# Reading a nanobody interface on nicotinamide-nucleotide adenylyltransferase

The target is a fungal nicotinamide-nucleotide adenylyltransferase, an enzyme of NAD biosynthesis. Its site consists mainly of the N-terminal loop and neighbouring helices, where nonpolar side chains lie among polar ones.

Target sequence: MATDMLTLSEYEFPTARLRRRIESSDRTPLVLIACGSFSPITFLHLRMFEMAADYARFNTSFEVVGAYLSCVGDAYKKTGLVKAEHRINMCQLAIAQSSWISVDPWEALHSQYLETAKVLDHFSEEINGVLGGVETPVGKKQCRIALLAGADLIQTMSTPGVWAQSDIDYILRNFGAFIVERTGTDIDEALSTLLPWKDNIWVIQQLVQNDISSTKIRLFRRRDMSIRYLVPEPVVGYIEEHGLYDEDGAASANSTPSNGSTKGKGKA

The binder is a 115-residue nanobody, which starts as: QLQLVESGGGLVQAGGSMRLSCAASRNIETYEVGWHRQAPGKQRELVAKILVLSRYYADSVKGRFTISRDNTKNTVYLQMNSLKVEDTAVYYCAAYNVATGETYWGQGTQVTVSS

All structures and binding outcomes here come from computer prediction, with nothing measured in a laboratory. Numbering runs sequentially along each chain and follows no antibody scheme. Each variant is built on, and compared with, the current lead, meaning the best design so far.

## p.Leu53Asn

Does the p.Leu53Asn variant hold onto the target as well as the starting design? No, it is predicted to hold on far less well, so leucine stays.

In the binder's CDR2 loop, Leu53 rests against target Met5, Leu6, Glu85, Ile88 and Pro105, and shares a backbone hydrogen bond with Leu6. The asparagine variant cannot be placed reliably, so its contacts are unknown. An amide may be costly to bury in these largely nonpolar surroundings.

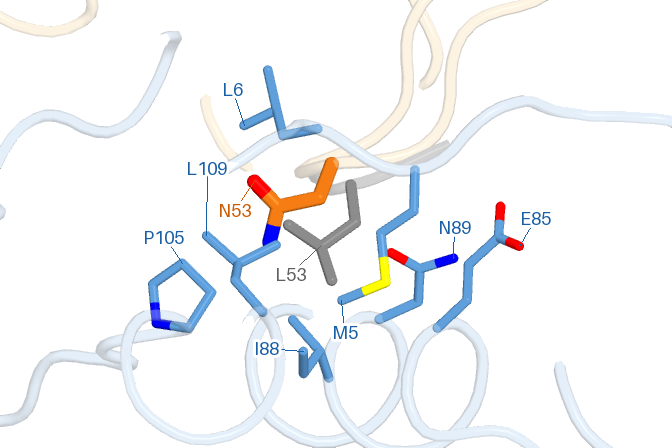
The p.Leu53Asn change, with the old side chain gray, the new one orange and target residues, including Leu6, Ile88 and Pro105, blue. Only one of the repeated predictions is pictured each time, with dashes for its possible hydrogen bonds; the discussion ignores those that don't recur across predictions.

## p.Val52Phe

Does p.Val52Phe hurt binding? No, it is predicted to help, and this variant becomes the current lead.

Val52 in CDR2 touches target Asn89 and Gln92. Phenylalanine keeps both and reaches Leu93, although binder Leu53 loses touch with target Met5 and Ile88. The broad ring plausibly covers this helix better.

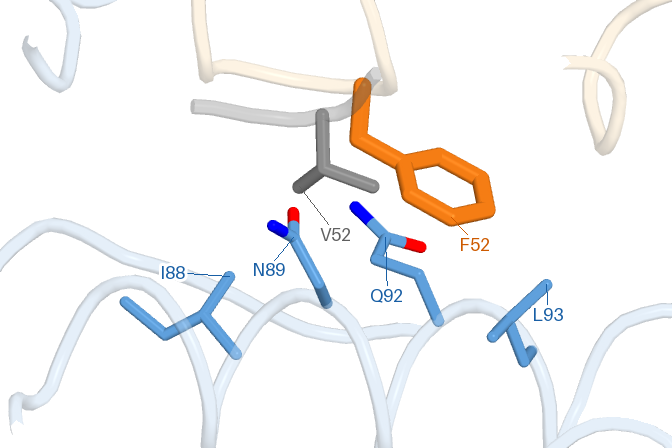
The p.Val52Phe change beside target Ile88, Asn89, Gln92 and Leu93.

## p.Leu53Val

Does p.Leu53Val improve recognition of the target? Yes, modelled recognition improves, and valine is carried forward.

In the current lead, binder Leu53 lies against target Leu6 and Pro105. Valine retains these, recovers Met5, Glu85 and Ile88, and hydrogen-bonds to Asn89 through its backbone. Binder Glu29 also regains target Arg17 and Gln92. The change may let the loop settle more comfortably.

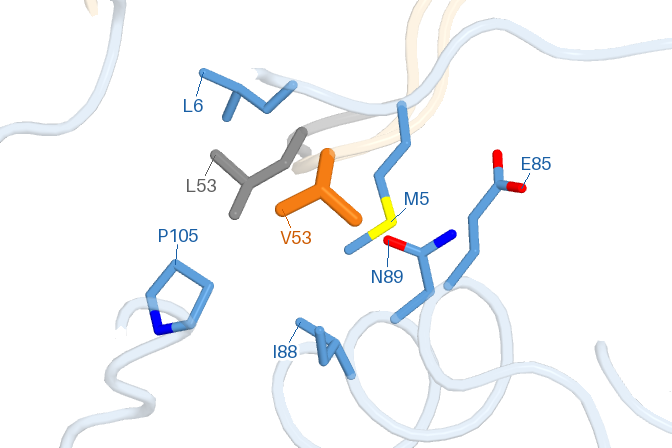
The p.Leu53Val change among target Met5, Leu6, Ile88 and Pro105.

## p.Phe52Asn

Should we worry that p.Phe52Asn might damage binding? Yes, binding is predicted to worsen, and phenylalanine stays.

Binder Phe52 now meets target Ile88, Asn89, Gln92 and Val103. Asparagine makes a hydrogen bond to Gln92 but gives up Asn89 and Val103. The new bond apparently cannot make up for the ring.

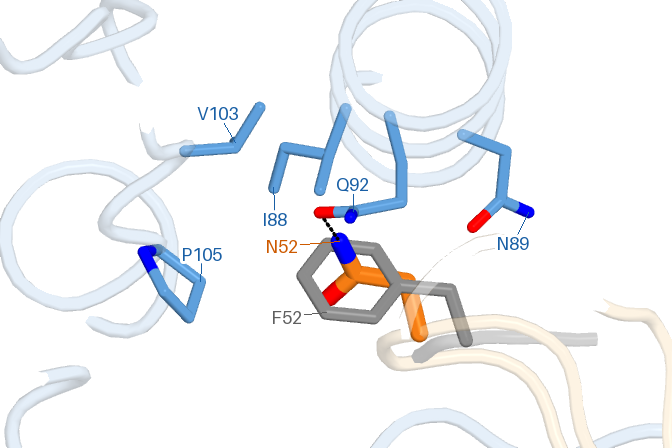
The p.Phe52Asn change near target Ile88, Gln92 and Val103.

## p.Arg55Tyr

Does the p.Arg55Tyr variant still grip the target as well as before? Yes, and it is predicted to grip even better, making it the current lead.

Arg55 in CDR2 forms salt bridges with target Asp4 and Glu10. Tyrosine loses them, preserves the backbone hydrogen bond with Asp4 and leans on Leu6. Water competes strongly for charged groups, so covering a leucine may be worth more than those ion pairs.

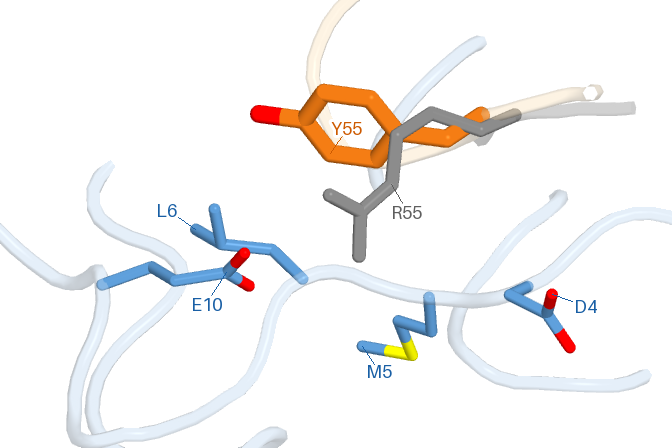
The p.Arg55Tyr change beside target Asp4, Leu6 and Glu10.

## p.Val98Phe

Is p.Val98Phe harmful to binding? No, computed binding improves, and the change joins the current lead.

Val98 in the binder's CDR3 touches target Leu93, Gly237 and Tyr238. Phenylalanine extends that footprint to Pro234, Glu241 and His242. It probably fills space between the helices that valine cannot reach.

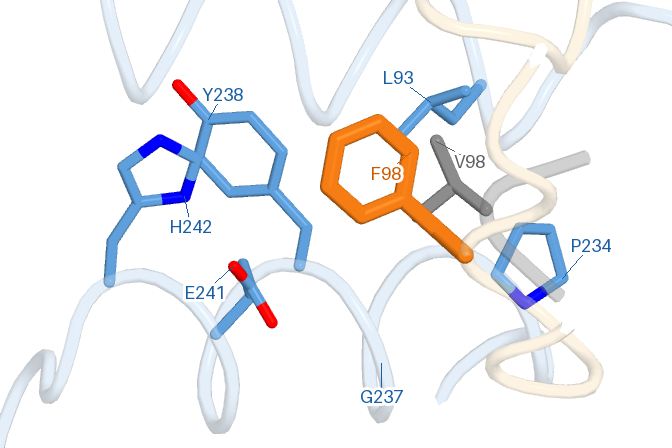
The p.Val98Phe change among target Leu93, Pro234, Tyr238 and His242.

## p.Val53Thr

Does p.Val53Thr bring better recognition? No, predicted recognition is about the same, so valine remains.

Threonine resembles valine in shape but carries a hydroxyl. It keeps the contact and backbone bond with target Leu6 while losing Met5, Ile88, Asn89 and Pro105. Those losses cost surprisingly little, which shows that binder position 53 can accept some polarity.

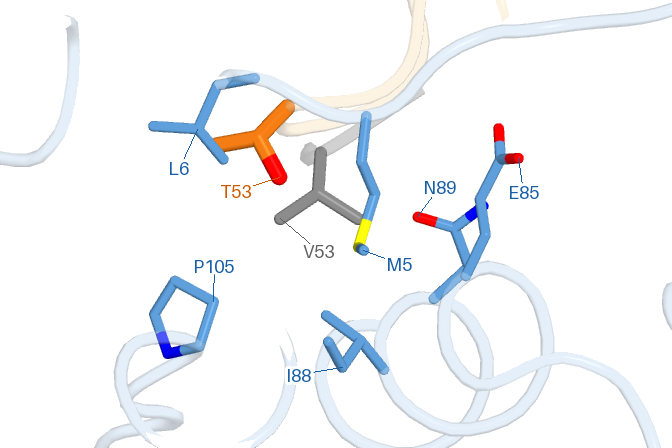
The p.Val53Thr change near target Met5, Leu6, Ile88 and Pro105.

## p.Phe98Thr

Is there reason to fear for binding with p.Phe98Thr? Yes, binding is expected to weaken, and the current lead stands.

Binder Phe98 spreads across target Leu93 and the helical surface from Pro234 to His242. Threonine replaces all this with a hydrogen bond to the Pro234 backbone, seemingly a poor exchange for so much covered surface.

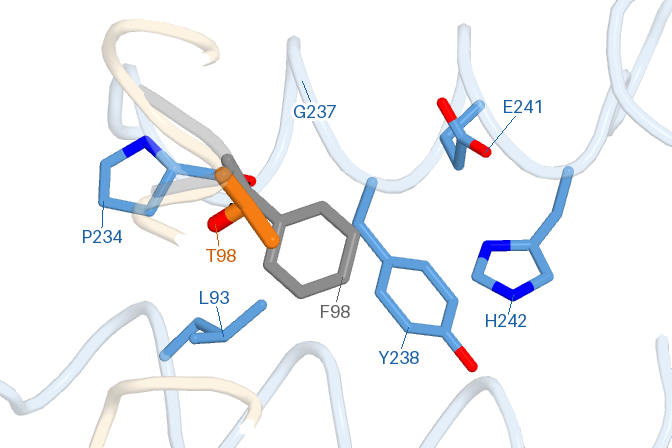
The p.Phe98Thr change beside target Leu93, Pro234 and Tyr238.

## p.Val53Phe

Does the p.Val53Phe variant hold on as well as the current lead? Yes, about as well in the prediction, but without an advantage it is not kept.

Like valine, the ring touches target Leu6, Ile88 and Pro105. It adds Gln92 while losing Met5 and the bond to Asn89. The backbone pairing with Leu6 survives, which may explain why such different side chains perform alike.

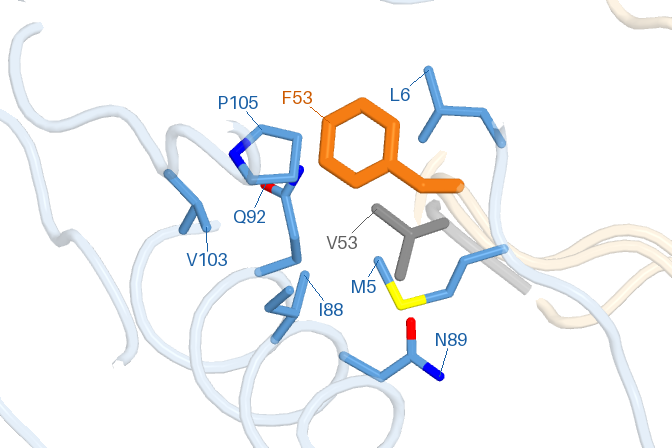
The p.Val53Phe change among target Leu6, Ile88, Gln92 and Pro105.

## p.Phe52Leu

Does p.Phe52Leu impair binding? Yes, modelled binding suffers, so phenylalanine is retained.

Both side chains touch target Ile88, Gln92 and Val103, so the contacts do not explain the drop. A flat aromatic face may fit this surface more closely than a branched chain does.

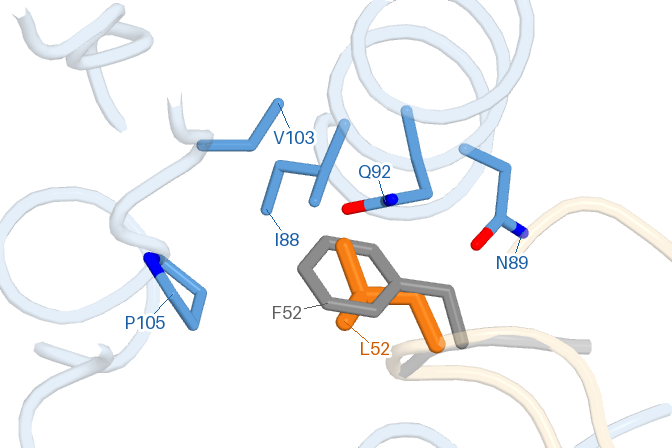
The p.Phe52Leu change near target Ile88, Gln92 and Val103.

## p.Ser54Asn

Does p.Ser54Asn sharpen recognition of the target? No, predicted recognition worsens, and serine stays.

Ser54 in CDR2 hydrogen-bonds to target Glu85 and Asn89. Asparagine keeps the Asn89 bond and still touches Glu85, but its other bond goes to Thr3. The short hydroxyl seems better placed to engage the Glu85 carboxylate.

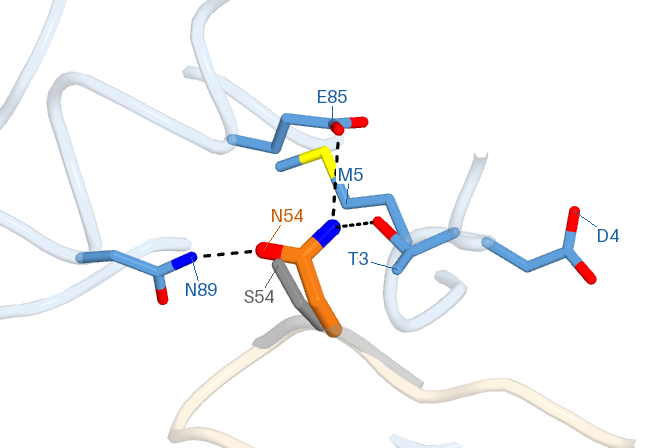
The p.Ser54Asn change beside target Thr3, Glu85 and Asn89.

## p.Tyr56His

Should we be concerned that p.Tyr56His might spoil binding? No, it seems to leave predicted binding alone, and the current lead keeps tyrosine.

Tyr56 in CDR2 rests on target Met1. Histidine does too, and adds a hydrogen bond to the Ala2 backbone. Either ring appears adequate, and a bond to a potentially mobile chain end may be worth little.

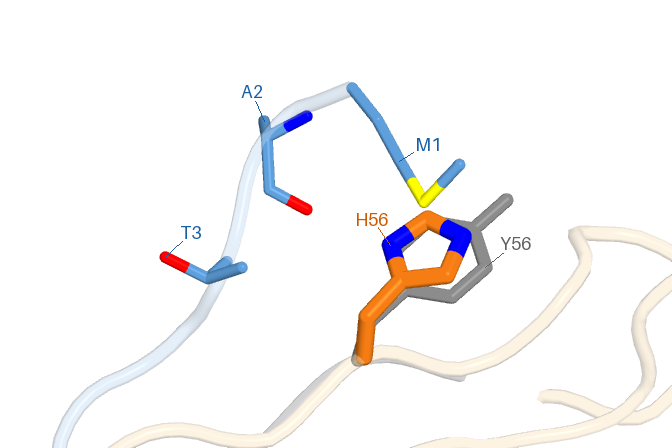
The p.Tyr56His change near target Met1, Ala2 and Thr3.

## p.Phe98Ser

Does the p.Phe98Ser variant keep as firm a hold on the target? No, its computed hold is weaker, and it is set aside.

Serine hydrogen-bonds to the backbone of target Pro234 but forfeits the ring's contacts, including Leu93, Tyr238 and His242. Valine, threonine and serine all trail phenylalanine, suggesting that this position benefits from nonpolar bulk.

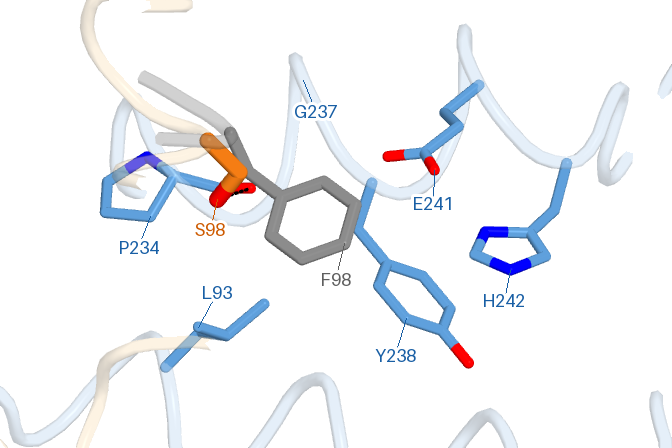
The p.Phe98Ser change among target Leu93, Pro234, Tyr238 and His242.

## p.Ala99Ile

Does p.Ala99Ile weaken binding? No, predicted binding is essentially unchanged, and alanine remains.

Ala99 in CDR3 touches target Glu233 and Pro234, and isoleucine finds no further partners. Its extra carbons probably have little additional surface to cover.

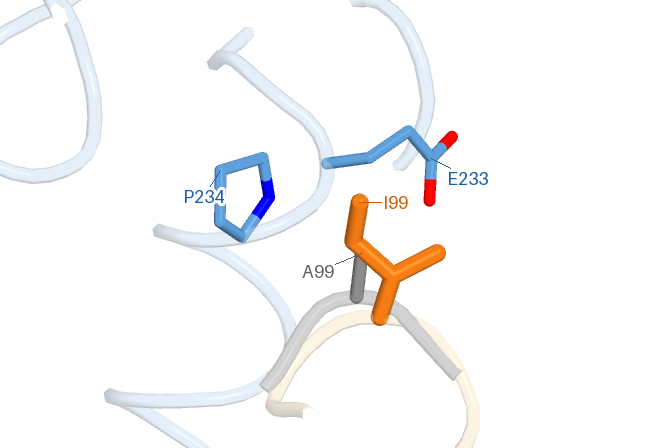
The p.Ala99Ile change beside target Glu233 and Pro234.

## p.Glu29Arg

Does p.Glu29Arg confer improved recognition? No, modelled recognition is practically unaffected, so glutamate stays.

Glu29 in CDR1 forms a salt bridge with target Arg17, whereas arginine brings like charges together. The contacts do not explain why this is tolerated, though water may screen the charges.

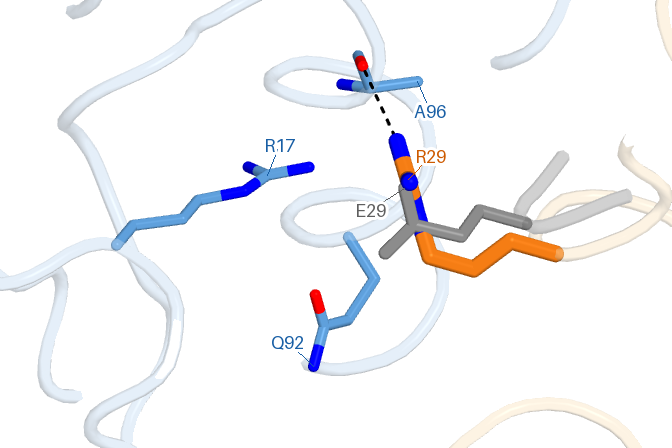
The p.Glu29Arg change near target Arg17, Gln92 and Ala96.

## What this target wants from a binder

The best design of the series carries p.Val52Phe, p.Leu53Val, p.Arg55Tyr and p.Val98Phe. It is predicted to bind far better than the start, with a confidently modelled interface.

Its sequence is: QLQLVESGGGLVQAGGSMRLSCAASRNIETYEVGWHRQAPGKQRELVAKILFVSYYYADSVKGRFTISRDNTKNTVYLQMNSLKVEDTAVYYCAAYNFATGETYWGQGTQVTVSS

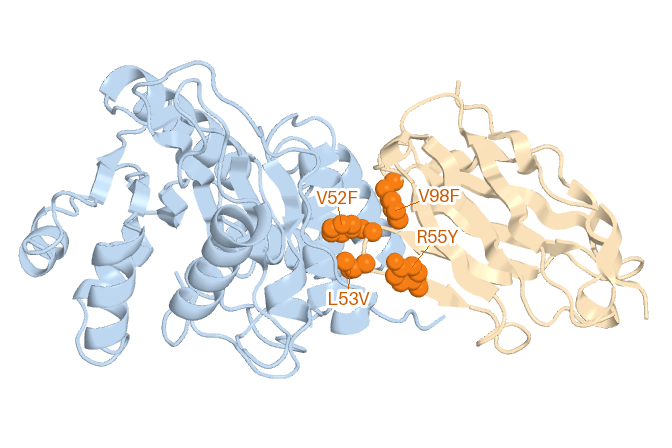
The whole final complex, with the target pale blue, the binder pale orange and side chains that differ from the start as orange spheres.

The predictions favor an interface carried by CDR2 and by position 98 of CDR3. They prefer phenylalanine at binder position 52, against target Ile88, Gln92 and Val103, and again at 98, between target Leu93 and the helix bearing Tyr238. At binder position 55 they favor tyrosine on target Leu6 over a salt-bridging arginine, and at 54 a small serine bonded to target Glu85 and Asn89. Binder position 53 pairs its backbone with target Leu6 and accepts valine, threonine or phenylalanine about equally, while leucine trails valine.

The same predictions argue most strongly against asparagine at binder position 53, and also against asparagine at 54 and the smaller, nonaromatic residues tried at 52 and 98. The changes tried at 29, 56 and 99 matter little. Overall, well-placed aromatic rings do more for predicted binding here than added hydrogen bonds or salt bridges.